Student: The target is a pentapeptide repeat-containing protein from Vibrionaceae: MKTLTQLELNVILDQHKRWLANQGGSRAVLSHTDLRHLDLSGVDLRRANLIRANLSGAQLSYADMSDADVTYANFHRATLNNARFRDADLRNADMSEAKMLNVDFYRADLYRTNFTDAQLSEGAFEKPLISDTIITLRDASQPQCVRT

The starting design is a 71-residue minibinder: DEDKAELAKLGITEEELAELAKKEAKPSGKLTIENIKAVFKSPKARKALAEKKSRHKIYLLVKRYVRRKQQ

Where do they meet?

Tutor: Mostly on charged target loops, where Asp67, Asp69, Asp87, Asp89 and Asp109 lie among Arg27, Arg47, Arg91 and Arg107. The target's Trp19, Ile51 and Leu129 offer nonpolar surface. The binder's fifth helix faces the aspartates with Lys63, Arg64, Arg67 and Arg68, while its stretch from Glu24 to Pro27 runs past target Arg47. All structures and binding effects here are computed, and none has been tested experimentally.

Student: With the starting design as our template, what does G29Q do?

Tutor: It ranks far lower. Binder Gly29 sits in a loop, only grazing target Arg47, yet with glutamine the binder cannot be placed reliably. The contacts don't explain this; perhaps the loop needs glycine's backbone freedom.

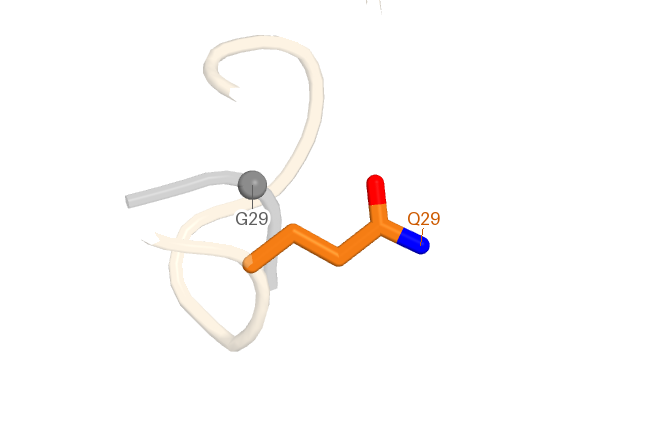
G29Q is shown with the old residue gray and the new one orange; target residues, blue in close-ups, are too distant to appear here. Throughout, dashed lines are the polar contacts of just the one model drawn; some don't hold up in repeat predictions, and the text doesn't count them.

Student: What about L60R?

Tutor: That design is predicted to bind far worse. Leu60, in the binder's fifth helix, rests against target Asp87 and Asp109. Arginine might seem a natural partner for them, but no dependable binding mode emerges. The position may suit a compact nonpolar side chain.

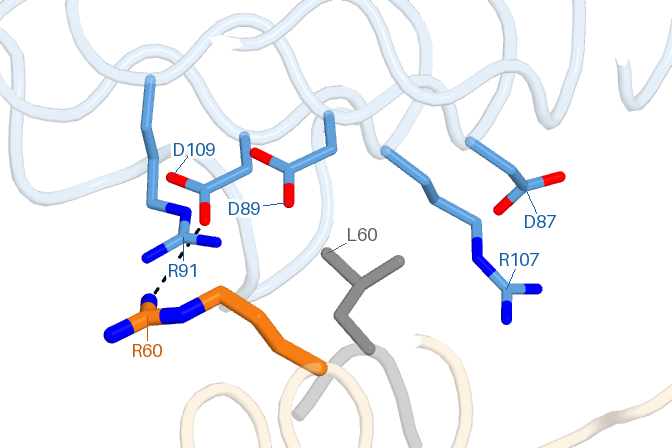
L60R is shown with target Asp87, Asp89, Arg91, Arg107 and Asp109.

Student: And L60Y at the same position?

Tutor: It also comes out far behind, with the binder's placement uncertain. Tyrosine adds no charge, so its rigid bulk may be what fits poorly where leucine meets the target aspartates.

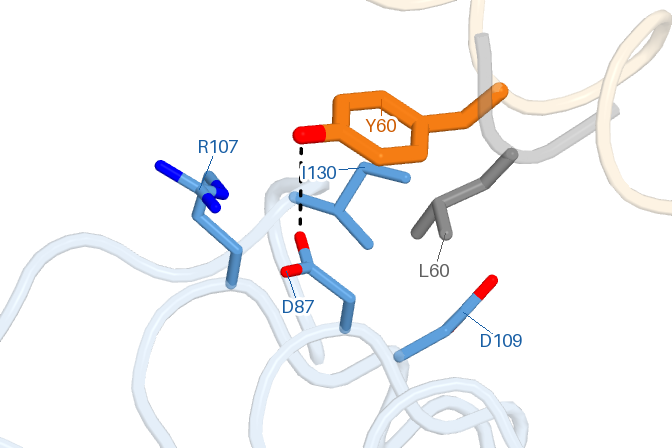
L60Y is shown with target Asp87, Arg107, Asp109 and Ile130.

Student: How does P27Y fare?

Tutor: It ranks far worse. The binder's loop residue Pro27 nestles against target Trp19 and Asn22, and its backbone hydrogen-bonds to target Arg47. Tyrosine yields no convincing complex. Proline restricts the backbone, which probably shapes the loop for these contacts.

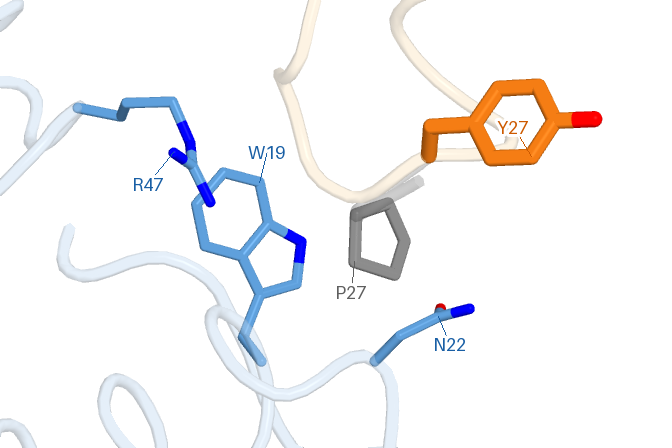
P27Y appears beside target Trp19, Asn22 and Arg47.

Student: What happens with R67S?

Tutor: The mutation is predicted to be strongly deleterious. Binder Arg67 sits near the like charges of target Arg27 and Arg47, but it also leans on Arg47 and hydrogen-bonds to the backbone of target Asp67. With serine the docking is unresolved, suggesting those contacts outweigh any repulsion.

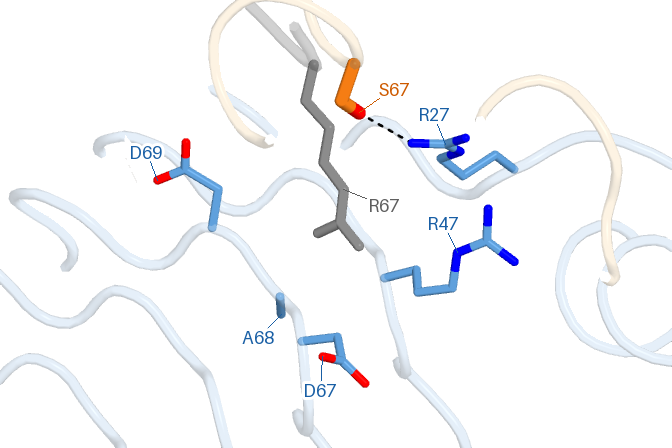
R67S is shown with target Arg27, Arg47, Asp67, Ala68 and Asp69.

Student: What does P27M give?

Tutor: A design that ranks far lower and has no reliable placement. Methionine is nonpolar but flexible, so hydrophobicity alone seems unable to replace proline's fit against target Trp19 and Asn22.

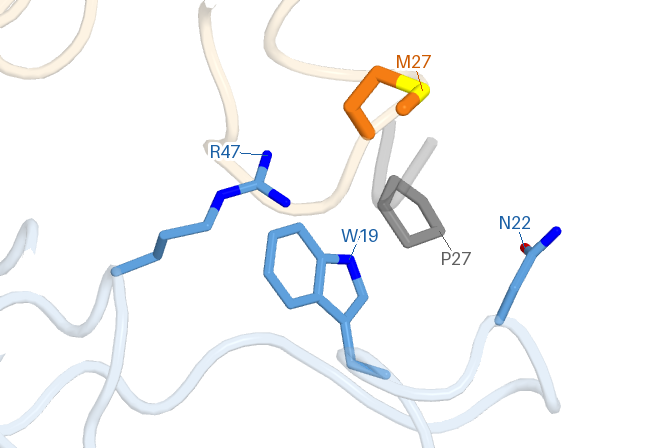
P27M is laid onto the earlier design's pose, near target Trp19, Asn22 and Arg47.

Student: How about E24Y?

Tutor: It is predicted to bind much worse. Glu24, in the binder's second helix, makes salt bridges and backbone hydrogen bonds with target Arg27 and Arg47. Tyrosine removes the negative charge, a plausible reason the complex becomes ill-defined.

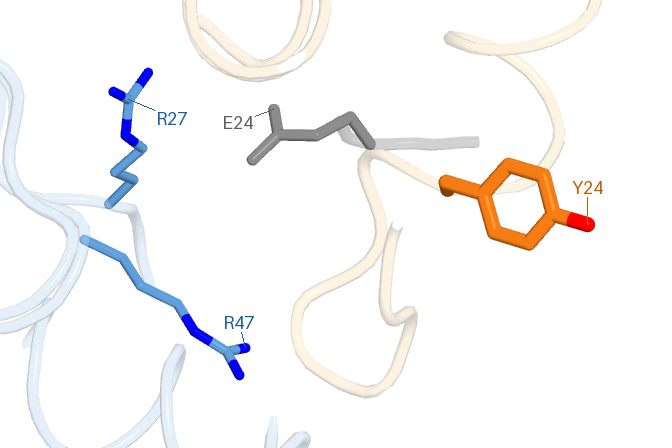
E24Y appears with target Arg27 and Arg47.

Student: And the charge reversal K57E?

Tutor: It falls far behind in the prediction. Binder Lys57 lies against target Ile134, and glutamate leaves no trustworthy arrangement. That contact explains little, though an acid may be unwelcome on a helix facing the target's aspartates.

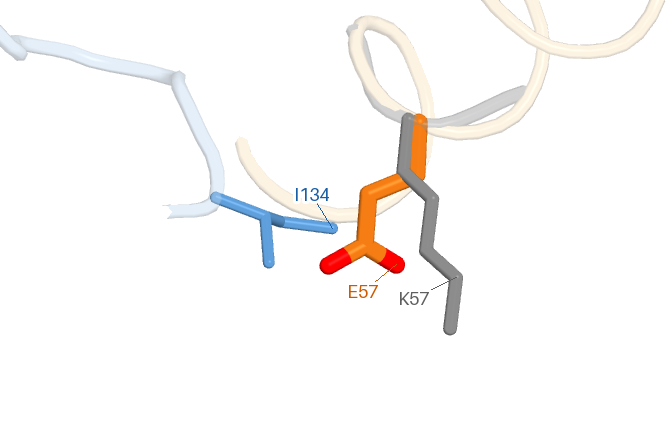
K57E is laid onto the earlier design's pose, beside target Ile134.

Student: What does G29D do?

Tutor: It ranks far worse, and the binder's position is again uncertain. Both aspartate and glutamine fare badly where glycine merely brushes target Arg47, which points toward loop geometry as the cause.

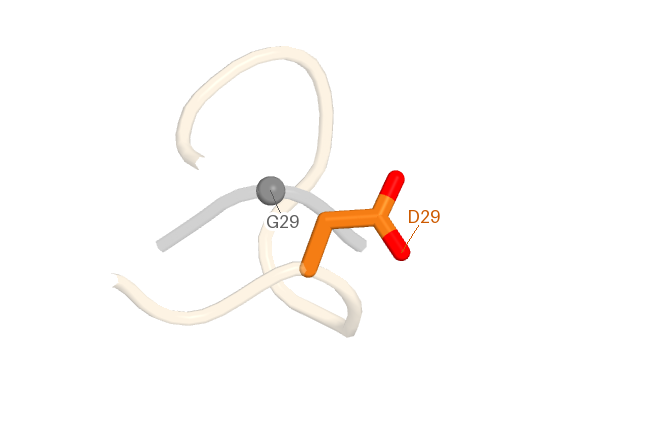
G29D is shown with no target residue near enough to draw.

Student: How does H56W compare?

Tutor: It ranks lower, so the starting design remains the template. His56, in the binder's fifth helix, hydrogen-bonds to target Asp87 and the backbone of target Arg107. Tryptophan still lies against Arg107 but loses those bonds, and binder Leu60 loses touch with Asp87. A new salt bridge from binder Arg67 to target Asp67 apparently cannot compensate.

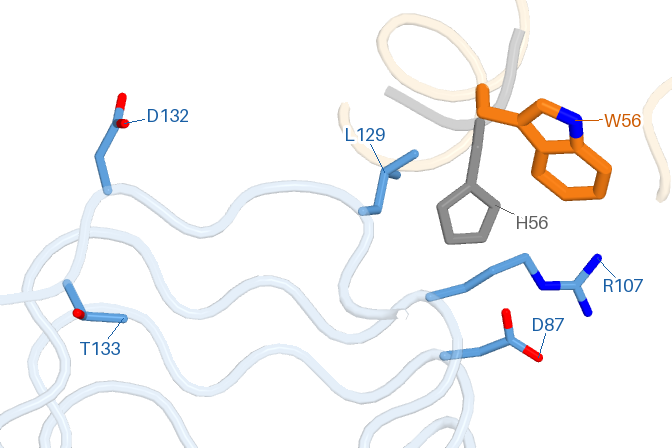
H56W is shown with target Asp87, Arg107, Leu129, Asp132 and Thr133.

Student: What about Y59L?

Tutor: It ranks higher and becomes the template. Tyr59, in the binder's fifth helix, only skims target Asp67, and leucine has no lasting target contact. Elsewhere, binder Arg67 gains a salt bridge to Asp67 as binder Lys30 loses its own, and binder His56 loses its hydrogen bonds to target Asp87 and the Arg107 backbone. These mixed changes don't clearly explain the gain, which may be indirect.

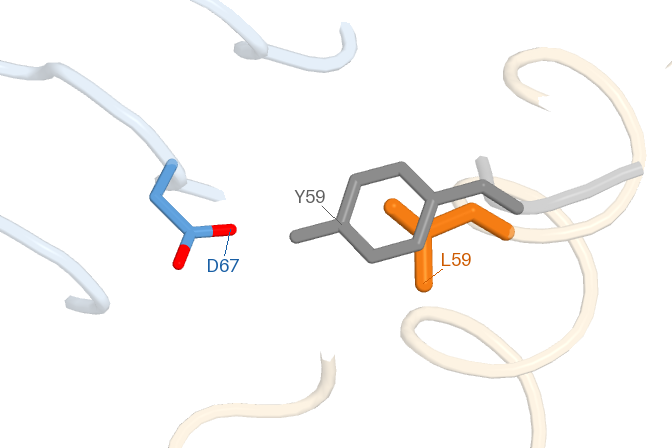
Y59L appears with target Asp67.

Student: With Y59L in place, what does E24D do?

Tutor: It is predicted to bind worse. Aspartate keeps the backbone hydrogen bonds and the salt bridge to target Arg27, but loses the bridge to target Arg47, while binder Lys63 settles against target Asp67. The charge is unchanged, so glutamate's longer reach probably matters.

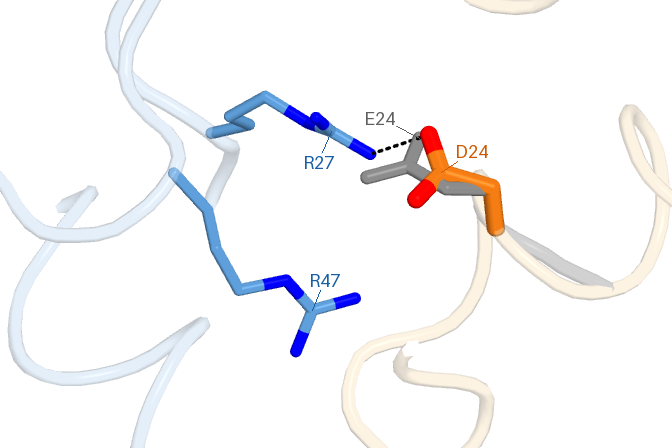
E24D is shown with target Arg27 and Arg47.

Student: And Q71W?

Tutor: That design comes out far ahead in the prediction and becomes the template. In the previous template, the binder's terminal Gln71 hardly reaches target Asn49. Tryptophan spreads across target Arg27, Asn49, Ile51 and Asp69, and binder Leu60 gains contact with target Leu129. The broad indole ring likely suits this patch because it can cover both isoleucine and the flat faces of polar side chains.

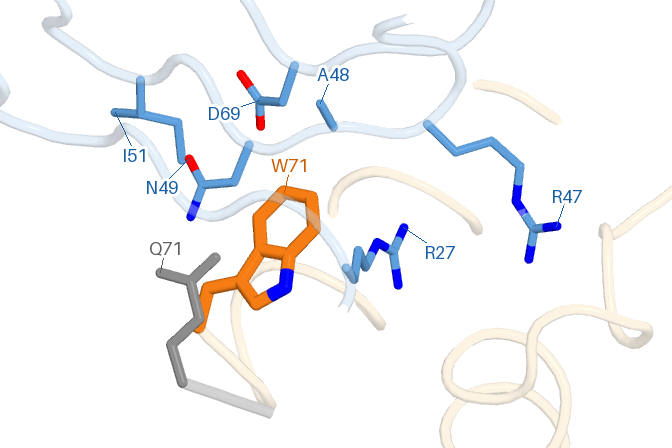
Q71W is shown with target Arg27, Arg47, Ala48, Asn49, Ile51 and Asp69.

Student: How does L60Y fare on the Y59L+Q71W template?

Tutor: It ranks worse. Leucine here touches target Asp109 and Leu129. Tyrosine instead lies against target Asp87, hydrogen-bonding to it and to the backbones of target Asp87 and Arg107. The added bonds seem not to repay the loss of leucine's fit.

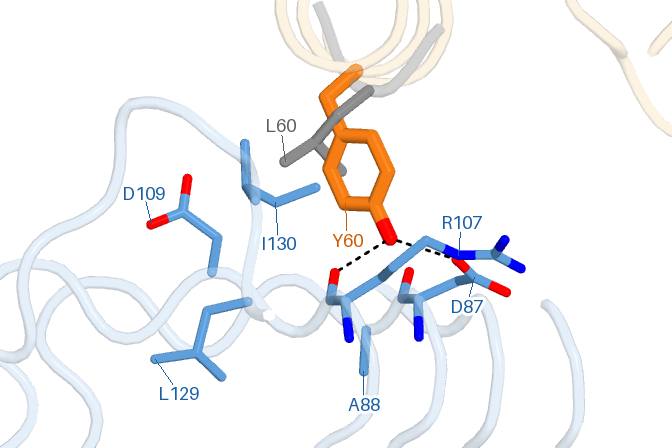
L60Y appears among target Asp87, Ala88, Arg107, Asp109, Leu129 and Ile130.

Student: What happens with P27L?

Tutor: It is predicted to be strongly deleterious. Leucine holds none of proline's contacts, and the binder shifts. Its Ser28 takes over at target Trp19 and Arg47, while its Glu24 loses the backbone hydrogen bonds and the salt bridge to Arg47. Proline thus appears to position the neighboring stretch too.

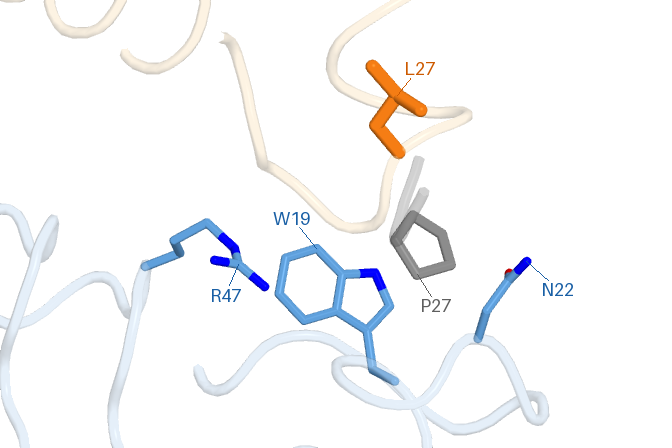
P27L is shown with target Trp19, Asn22 and Arg47.

Student: And E24Y on this template?

Tutor: It ranks far lower. Tyrosine only grazes target Arg47, giving up glutamate's salt bridges and hydrogen bonds. Binder Pro27 also parts from target Asn22, and binder His56 loses a hydrogen bond to target Arg107. New links from binder Lys63 to target Asp87 and binder Gln70 to target Arg27 seem insufficient to replace the acidic anchor.

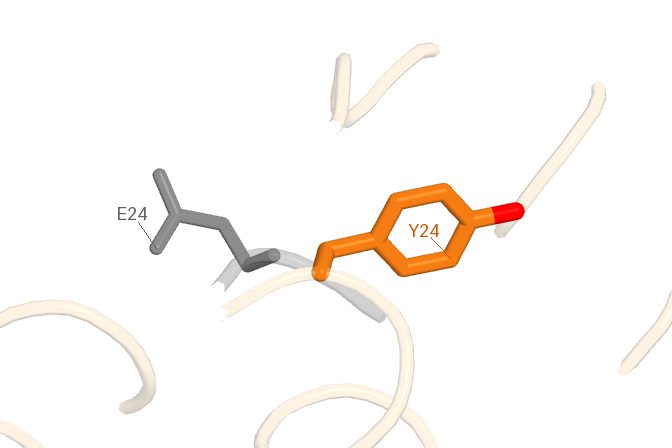
E24Y is shown with the old binder laid onto the new pose and no target residue near enough to draw.

Student: Which design is best overall?

Tutor: Y59L+Q71W, which ranks far higher than the start and has a confidently predicted interface: DEDKAELAKLGITEEELAELAKKEAKPSGKLTIENIKAVFKSPKARKALAEKKSRHKILLLVKRYVRRKQW

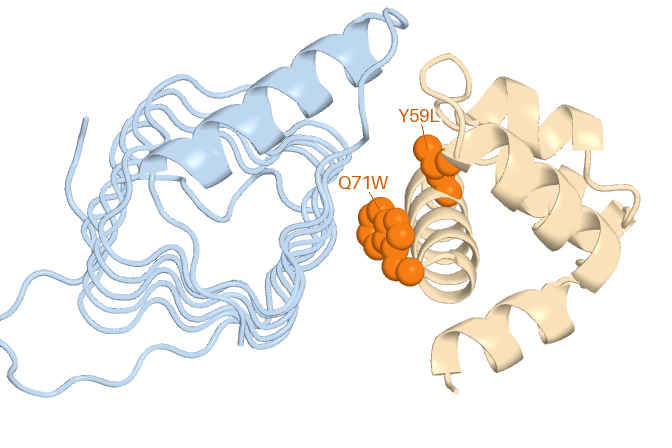
The final complex shows the target in pale blue and the binder in pale orange, with Y59L+Q71W as orange spheres.

Student: So what does this target want from a binder?

Tutor: The predictions favor a long acidic side chain, binder Glu24, reaching target Arg27 and Arg47, and a rigid Pro27 against target Trp19, with Gly29 kept in the binder's loop. A large aromatic at binder position 71, tryptophan here, covers the patch around target Ile51 and gives the largest predicted gain.

Along the binder's fifth helix, they favor His56 against target Arg107, Lys57 and a compact Leu60 by target Leu129, and leucine over tyrosine at 59. Positive charges complete that face: binder Lys63 and Arg67 pair with target Asp67, and binder Arg64 with target Asp89 and Asp109.

In the binder, they disfavor replacing the loop's proline or glycine, shortening or neutralizing Glu24, enlarging positions 56 or 60, reversing the charge at 57, and trimming Arg67 to serine.